A glutamine lies near the middle of this site on SirA, the sporulation inhibitor of replication protein from Bacillales. It is a polar side chain among largely hydrophobic neighbours, on a mostly helical surface with charged residues around its edges. The binder was a 93-residue minibinder that faced this surface with its first and third helices.

Target sequence: MRTYTLYLIEDEFAFHYFGRERMFYQLFKEYECSIGNLRTILEMQINYITKPIPKLRLQQLIHQKLNKNKDFHIEEGVYYIKKGSSGSWARLEVNDRFLKLDSKGSYDAETEFFEVLRKCESSFLAVDLDHHKYGWLKPIKERKSV

Starting binder: MSKIQKEMLQVLQAMLEQAAHLQQKAEDDPNFDEINEQAIKGFKKLQKQLKALKKAVKKAKTKKEIKKLAKMQKKLFDIKMKLKDRLVKKLEQ

In silico complex, binder last:
Amino acid sequence: MRTYTLYLIEDEFAFHYFGRERMFYQLFKEYECSIGNLRTILEMQINYITKPIPKLRLQQLIHQKLNKNKDFHIEEGVYYIKKGSSGSWARLEVNDRFLKLDSKGSYDAETEFFEVLRKCESSFLAVDLDHHKYGWLKPIKERKSV
Amino acid sequence: MSKIQKEMLQVLQAMLEQAAHLQQKAEDDPNFDEINEQAIKGFKKLQKQLKALKKAVKKAKTKKEIKKLAKMQKKLFDIKMKLKDRLVKKLEQ
Repeated sequence: MRTYTLYLIEDEFAFHYFGRERMFYQLFKEYECSIGNLRTILEMQINYITKPIPKLRLQQLIHQKLNKNKDFHIEEGVYYIKKGSSGSWARLEVNDRFLKLDSKGSYDAETEFFEVLRKCESSFLAVDLDHHKYGWLKPIKERKSV
Repeated sequence: MSKIQKEMLQVLQAMLEQAAHLQQKAEDDPNFDEINEQAIKGFKKLQKQLKALKKAVKKAKTKKEIKKLAKMQKKLFDIKMKLKDRLVKKLEQ
């Protein structure tokens, strides 16, 4: 079973820290392990480098891309893709400042969600703390100097 | 004081507190060496810079001044992240 937390990185920080994303990962990891005042301090820094999730735009894209998918359904505001033939599934929860994606089995269900998400925003960073992995959903285009 | 200035001061205060926390972690490392000494110097210097920037943000009157100070805030944030990364690597050895 895989669990991803997806953060929308502020465009300027995404560009500036390209190739140094481990520094973001360490911040998110430390936040998850923190309590008390340290947790509040880390939260302010996470909020400084991230953007709110564009909930309405994301919901519109999810419905536009996935409503005709027979494996897709919505239950109590949470999005699901369940592959009956393979037994794999993915669950996407939309929060104010992050997305949570849980998945099991093959990668096909979670990949369908990732495809929609990368069309919504270019700077989603997916973090899997359990497996010590992180990466951009979409390759970050470096802004060209003029 | 504008909303942007208030938000900047909140972020700067959080950076200052984290720098103090990280300085303490460097001081308390049972495997203390010259890497810890360099980290402590860096965090002390960063704290001085953050305190000076907080004062400048409180005094700023124009949008141009605020823009300049916001750029410096991002620079100090980057310095903090680099100092933190070096210390964390040392502590994980």

That glutamine is the target's Q45. All the structures here, and all the changes in binding, came from computation and not from measurement. Each variant was built on the incumbent, meaning the best design up to that point, and judged against it.

## Variant 1: K74→I

The binder's K74, in helix 3, lay against the target's E12 and F13 and formed a salt bridge with E12. Replacing it with isoleucine was predicted to be severely damaging. The variant could not be placed reliably on the target, so its contacts are unknown. Lysine offers both a hydrocarbon stem for packing and a charged tip, and a short, branched, neutral residue probably could not do both jobs.

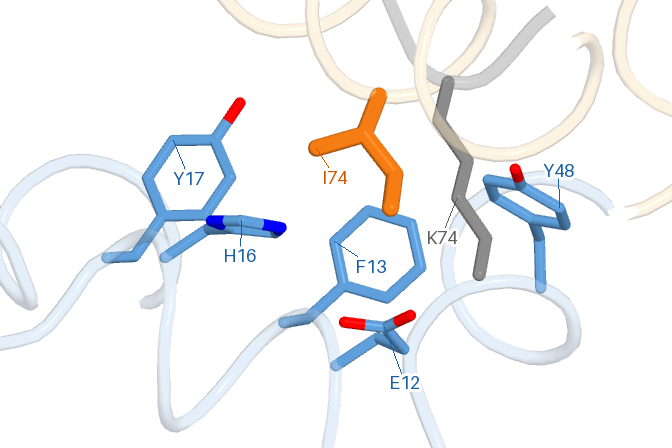
K74→I near the target's E12, F13, H16, Y17 and Y48, with the old side chain in gray, the new one in orange and target residues in blue. In every panel, a dashed line is a polar contact in that particular model; the text goes by what most predictions agree on, which may be fewer bonds.

## Variant 2: D78→Q

One turn further along, D78 hydrogen-bonded to the target's Y17 and paired with the charge of its R20. With glutamine here, predicted binding was weaker. The new side chain rested against Y17 but made neither polar interaction, which suggests that simple contact was a poor exchange for a well-placed carboxylate.

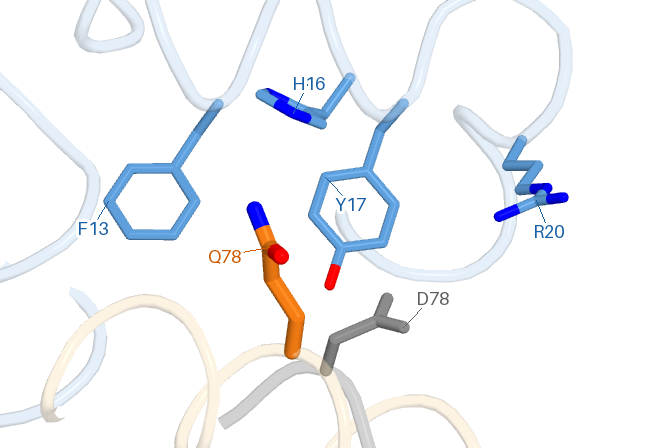
D78→Q with the target's F13, H16, Y17 and R20.

## Variant 3: E7→K

This mutation reversed a charge in helix 1, where the binder's E7 had no consistent contact with the target. It was predicted to impair binding. The lysine found no regular partner either, so the contacts do not explain the result.

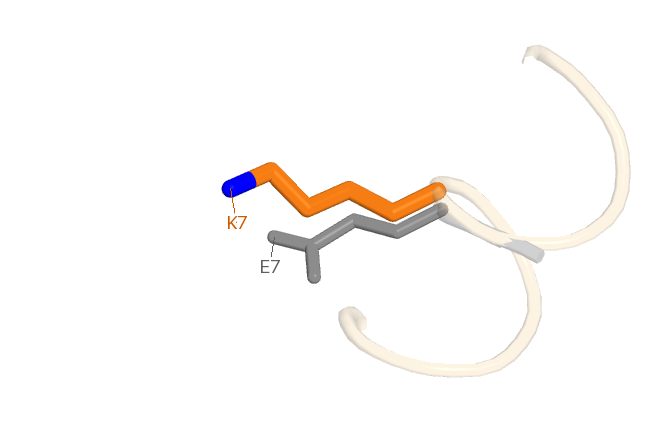
E7→K, with no target residue near enough to be drawn.

## Variant 4: V11→N

The binder's V11, also in helix 1, sat against the ring of the target's Y48. Asparagine in its place greatly reduced predicted binding. It still touched Y48 and added a hydrogen bond to the target's Q45, while the binder's Q18 lost its own bond to that residue. The new bond may therefore have merely displaced an existing one, while leaving a polar group against a ring better suited to valine.

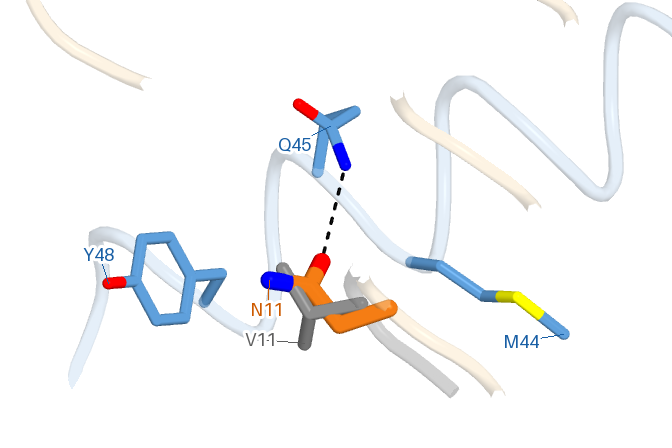
V11→N beside the target's M44, Q45 and Y48.

## Variant 5: M15→G

M15 in helix 1 only grazed the target's Q45. When it became glycine, predicted binding was much weaker, and no dependable arrangement of the complex emerged. So light a contact hardly accounts for that. Glycine favors helices poorly and removes the whole side chain, so the cost may have been to the binder's own structure.

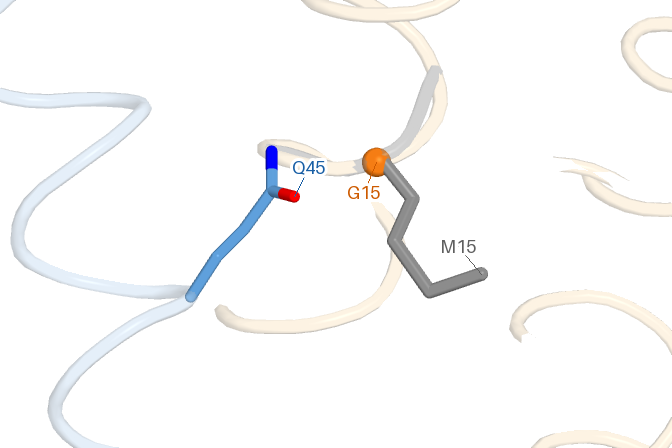
M15→G near the target's Q45, with the variant laid onto the earlier design's pose.

## Variant 6: Q10→A and A14→M

Two helix 1 residues changed together: Q10, which leaned on the target's M44, and A14, which nestled against I41 and M44. The pair was predicted to be highly damaging, and the binder's position on the target became uncertain. Methionine may have been too large for the space alanine occupied, but the shortening of Q10 could also have contributed.

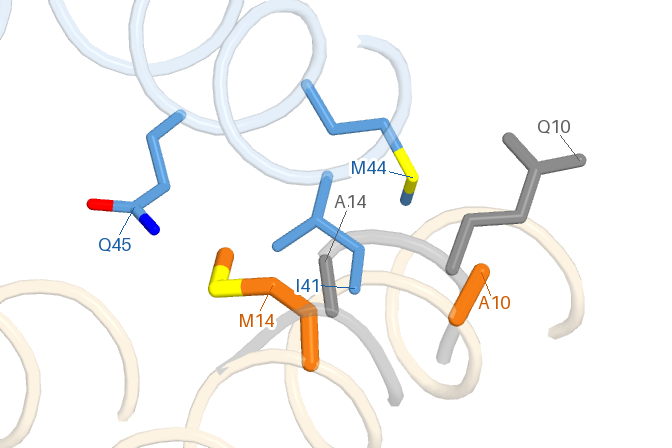
A14→M and Q10→A with the target's I41, M44 and Q45.

## Variant 7: A14→V

Here A14 alone was changed, enlarging the side chain that met the target's I41 and M44 by a smaller step. Predicted binding was sharply reduced, again without a trustworthy model of the complex. Both variants that enlarged this position fared badly, so helix 1 probably approached the target too closely for much more than a methyl group. Valine's branching is also less comfortable in a helix.

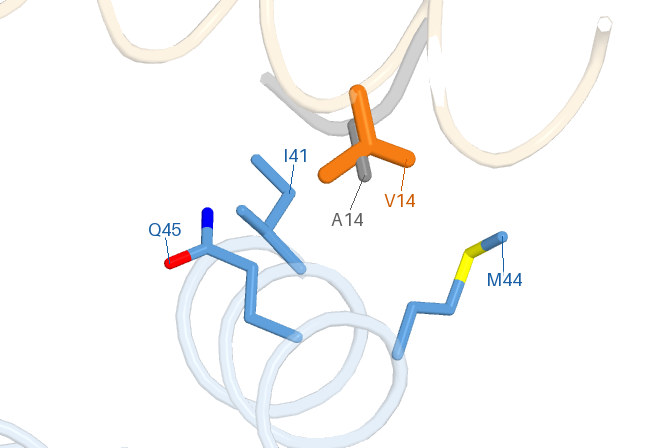
A14→V facing the target's I41, M44 and Q45.

## Variant 8: F77→Y

The ring of the binder's F77, in helix 3, was surrounded by the target's F13, Q45, Y48 and I49. Tyrosine, which adds just a hydroxyl, was predicted to impair binding severely. No reliable binding mode was found. In such a largely nonpolar pocket, the hydroxyl may have lacked room or been buried without a hydrogen-bonding partner.

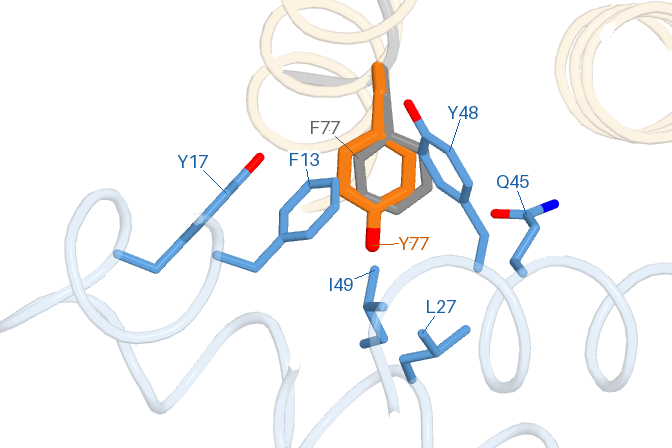
F77→Y among the target's F13, Y17, L27, Q45, Y48 and I49, with the variant laid onto the earlier design's pose.

## Variant 9: K80→R

K80 reached from helix 3 to hydrogen-bond with the target's Q45, and arginine preserved its positive charge. Predicted binding was far weaker, with the docking left unresolved. Charge alone was evidently not enough. The broad, flat guanidinium group may not have fitted where lysine's compact amine did.

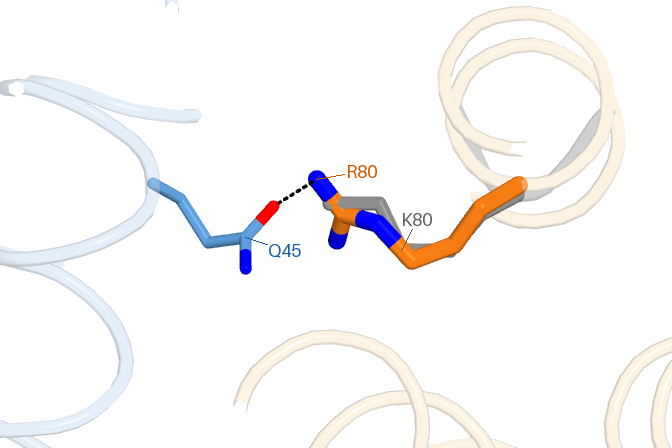
K80→R next to the target's Q45.

## Variant 10: D78→S and V88→L

The binder's D78, partner of the target's Y17 and R20, became serine, while V88, which just brushed the target's Q26, became leucine. Together they were predicted to be damaging. Serine kept the hydrogen bond to Y17 but not the salt bridge, and leucine made no lasting contact. Elsewhere, the binder's K89 came to lie against the target's R22, and its E92 formed a salt bridge with the same arginine. The two mutations cannot be separated, but both substitutions of D78 gave up the pairing with R20, making that a plausible shared cause.

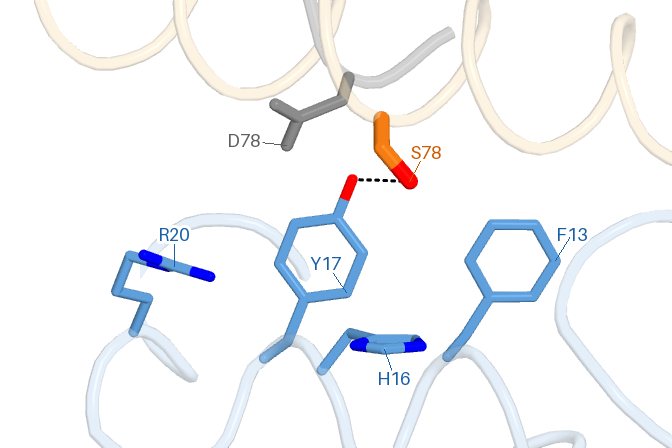
D78→S with the target's F13, H16, Y17 and R20.

## Variant 11: Q73→L and K82→R

In helix 3, Q73 rested on the target's Y48, and K82 sat near the like charge of the target's R20. Changing both improved predicted binding, and this variant became the incumbent. Leucine kept the contact with Y48, arginine remained close to R20, and the binder's V11 now also touched the target's Q45. A hydrophobic leucine plausibly suited the tyrosine ring better than glutamine had, whereas arginine did not remove the charge conflict. Neither mutation was tried alone, so the credit belongs to the pair.

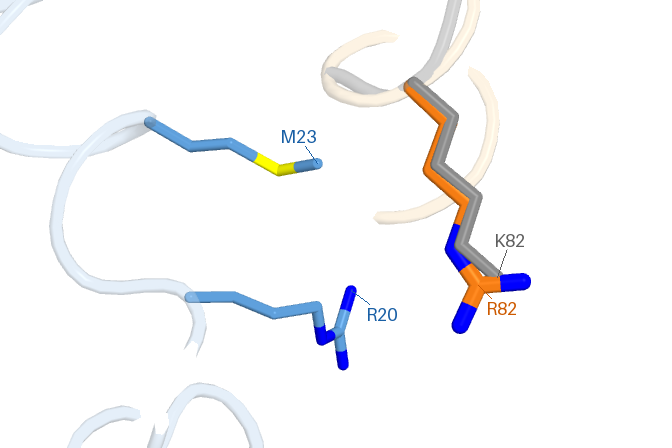
K82→R near the target's R20 and M23.

## Variant 12: F77→V

On the new incumbent, valine replaced the binder's phenylalanine in the pocket formed by the target's F13, Q45, Y48 and I49. The mutation was predicted to be very damaging and left no credible placement for the binder. Valine probably left much of the pocket empty. Taken with the tyrosine result, this points to a need for a side chain both large and nonpolar.

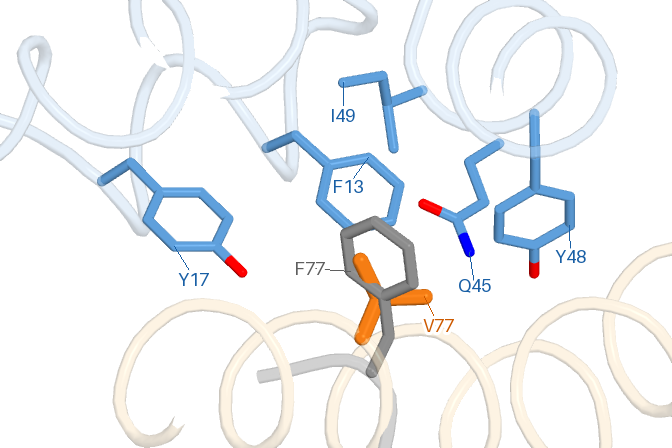
F77→V amid the target's F13, Y17, Q45, Y48 and I49.

## Variant 13: D85→L

The binder's D85, further along helix 3, formed a salt bridge with the target's R22 and lay against M23. With leucine, predicted binding was greatly reduced. The new residue only skimmed the target's R22 and Q26. The target's Y17 also lost contact with the binder's M81 and gained packing from D78. Losing the salt bridge was the likeliest cause, particularly as the binder's positive K82→R side chain already faced an arginine along this edge.

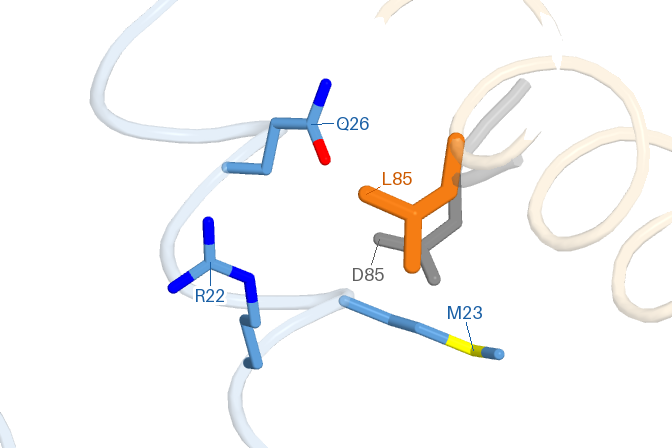
D85→L by the target's R22, M23 and Q26.

## Variant 14: E17→Y

In the incumbent, E17 of helix 1 hydrogen-bonded to the target's N37 and touched I41. Tyrosine was predicted to be tolerated, with binding essentially unchanged, and it was not carried forward. It lay against both N37 and I41 without the hydrogen bond. The added packing may have roughly offset the lost polar contact.

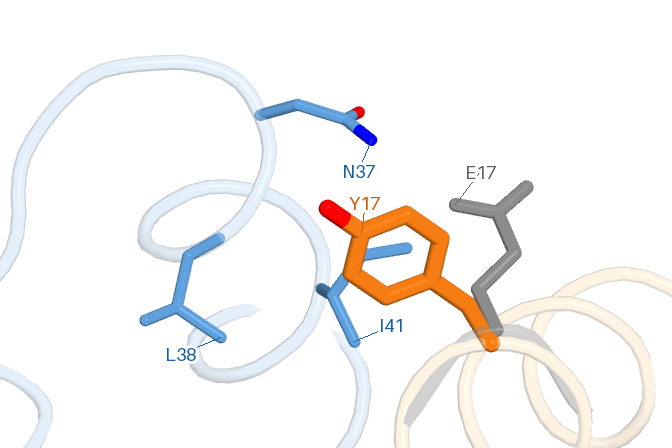
The binder's E17→Y alongside the target's N37, L38 and I41.

## Variant 15: M81→Y

The binder's M81, in helix 3, fitted against the target's Y17 and M23. Putting tyrosine there made predicted binding much weaker. It kept contact with M23 but left Y17, instead touching and hydrogen-bonding to the target's Q26. The binder's E17 lost its bond to the target's N37, F77 lost contact with Y48, and D78 now lay against the target's Y17 without bonding to it. Such scattered losses suggest that the rigid ring shifted the binder in a way flexible methionine had not.

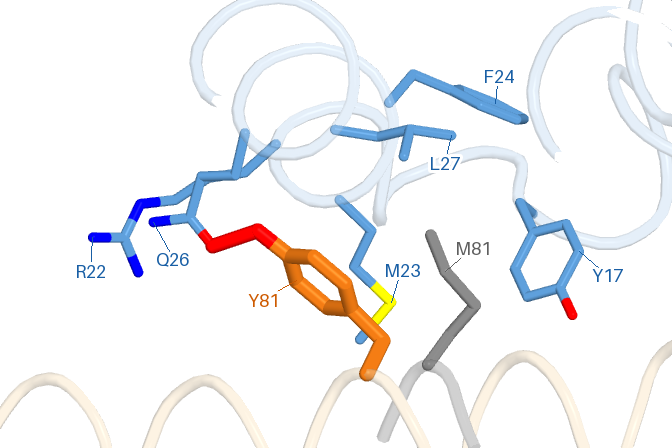
M81→Y with the target's Y17, R22, M23, F24, Q26 and L27.

## Variant 16: K84→H

K84 in helix 3 formed a salt bridge with the target's E30. Histidine here was predicted to be advantageous, and the variant took over as incumbent. It hydrogen-bonded to E30 in place of the salt bridge. The binder's H21 gained contact with the target's L38, M81 with L27, and R82 with M23, although V11 no longer touched Q45. The shorter side chain may have let the helices settle more snugly while still giving E30 a partner.

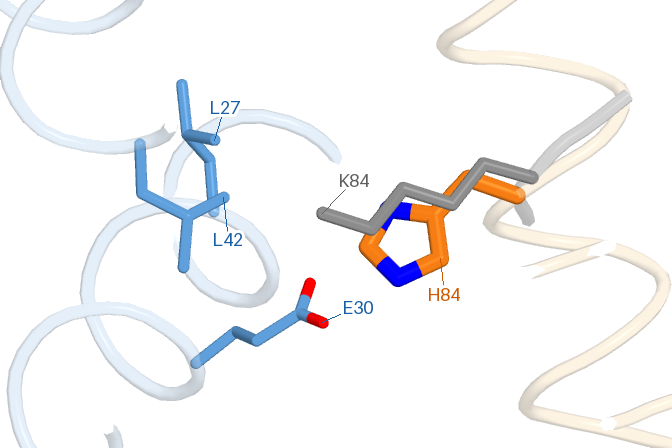
K84→H near the target's L27, E30 and L42.

## Variant 17: Q18→H

By this stage, Q18 in helix 1 hydrogen-bonded to both E30 and Q45 of the target. With histidine, predicted binding was stronger, and the mutation was kept. The ring preserved both bonds and added packing against the target's E30, L42 and Q45, while the binder's H84 gained contact with Q26. Histidine probably helped by supplying a flat surface without sacrificing the polar interactions.

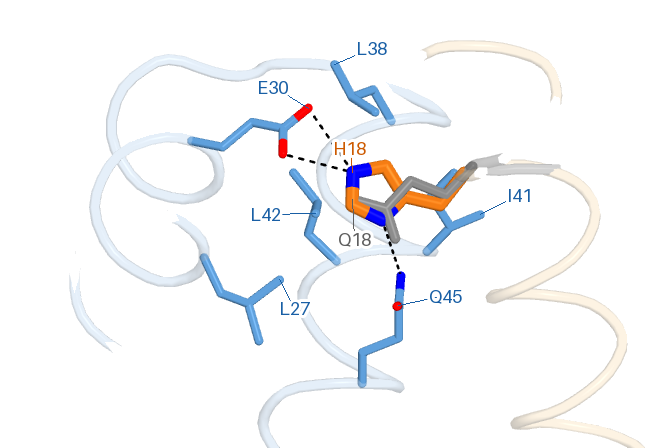
Q18→H among the target's L27, E30, L38, I41, L42 and Q45.

## The final design

The best design overall was variant 17, carrying Q18→H, Q73→L, K82→R and K84→H. Its predicted binding was much stronger than that of the starting binder, and its interface was modelled with confidence.

Final binder: MSKIQKEMLQVLQAMLEHAAHLQQKAEDDPNFDEINEQAIKGFKKLQKQLKALKKAVKKAKTKKEIKKLAKMLKKLFDIKMRLHDRLVKKLEQ

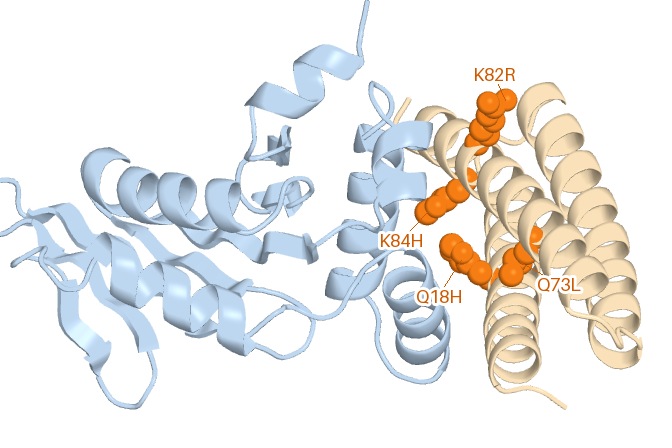
The whole final complex, with the target in pale blue, the binder in pale orange and the side chains that differ from the start as orange spheres.

## What this target wants from a binder

The predictions favored a closely fitted nonpolar core. That meant phenylalanine at binder position 77 for the pocket of F13, Q45, Y48 and I49, alanine at 14 against the target's I41 and M44, and flexible methionine at 81 against its Y17, M23, F24 and L27. The target's Y48 appeared to prefer hydrophobic neighbours: valine at 11 and perhaps leucine at 73, which was tested only together with K82→R.

Around that core, the predictions favored specific polar partners. Binder K74 met the target's E12, K80 met Q45, and aspartates at 78 and 85 met R20 and R22. Histidines at 18 and 84 suited the target's E30, with H18 also engaging Q45 and L42. Binder position 17 accepted either glutamate or tyrosine.

The changes to avoid, by these predictions, were enlarging position 14, shrinking or hydroxylating the ring at 77, putting tyrosine at 81, asparagine at 11 or arginine at 80, and removing the charges at 74, 78 or 85. Glycine at 15 and lysine at 7 were also disfavored despite little or no target contact. New hydrogen bonds did not compensate when existing ones were lost elsewhere, and the single mutations predicted to help kept their polar partners while adding packing.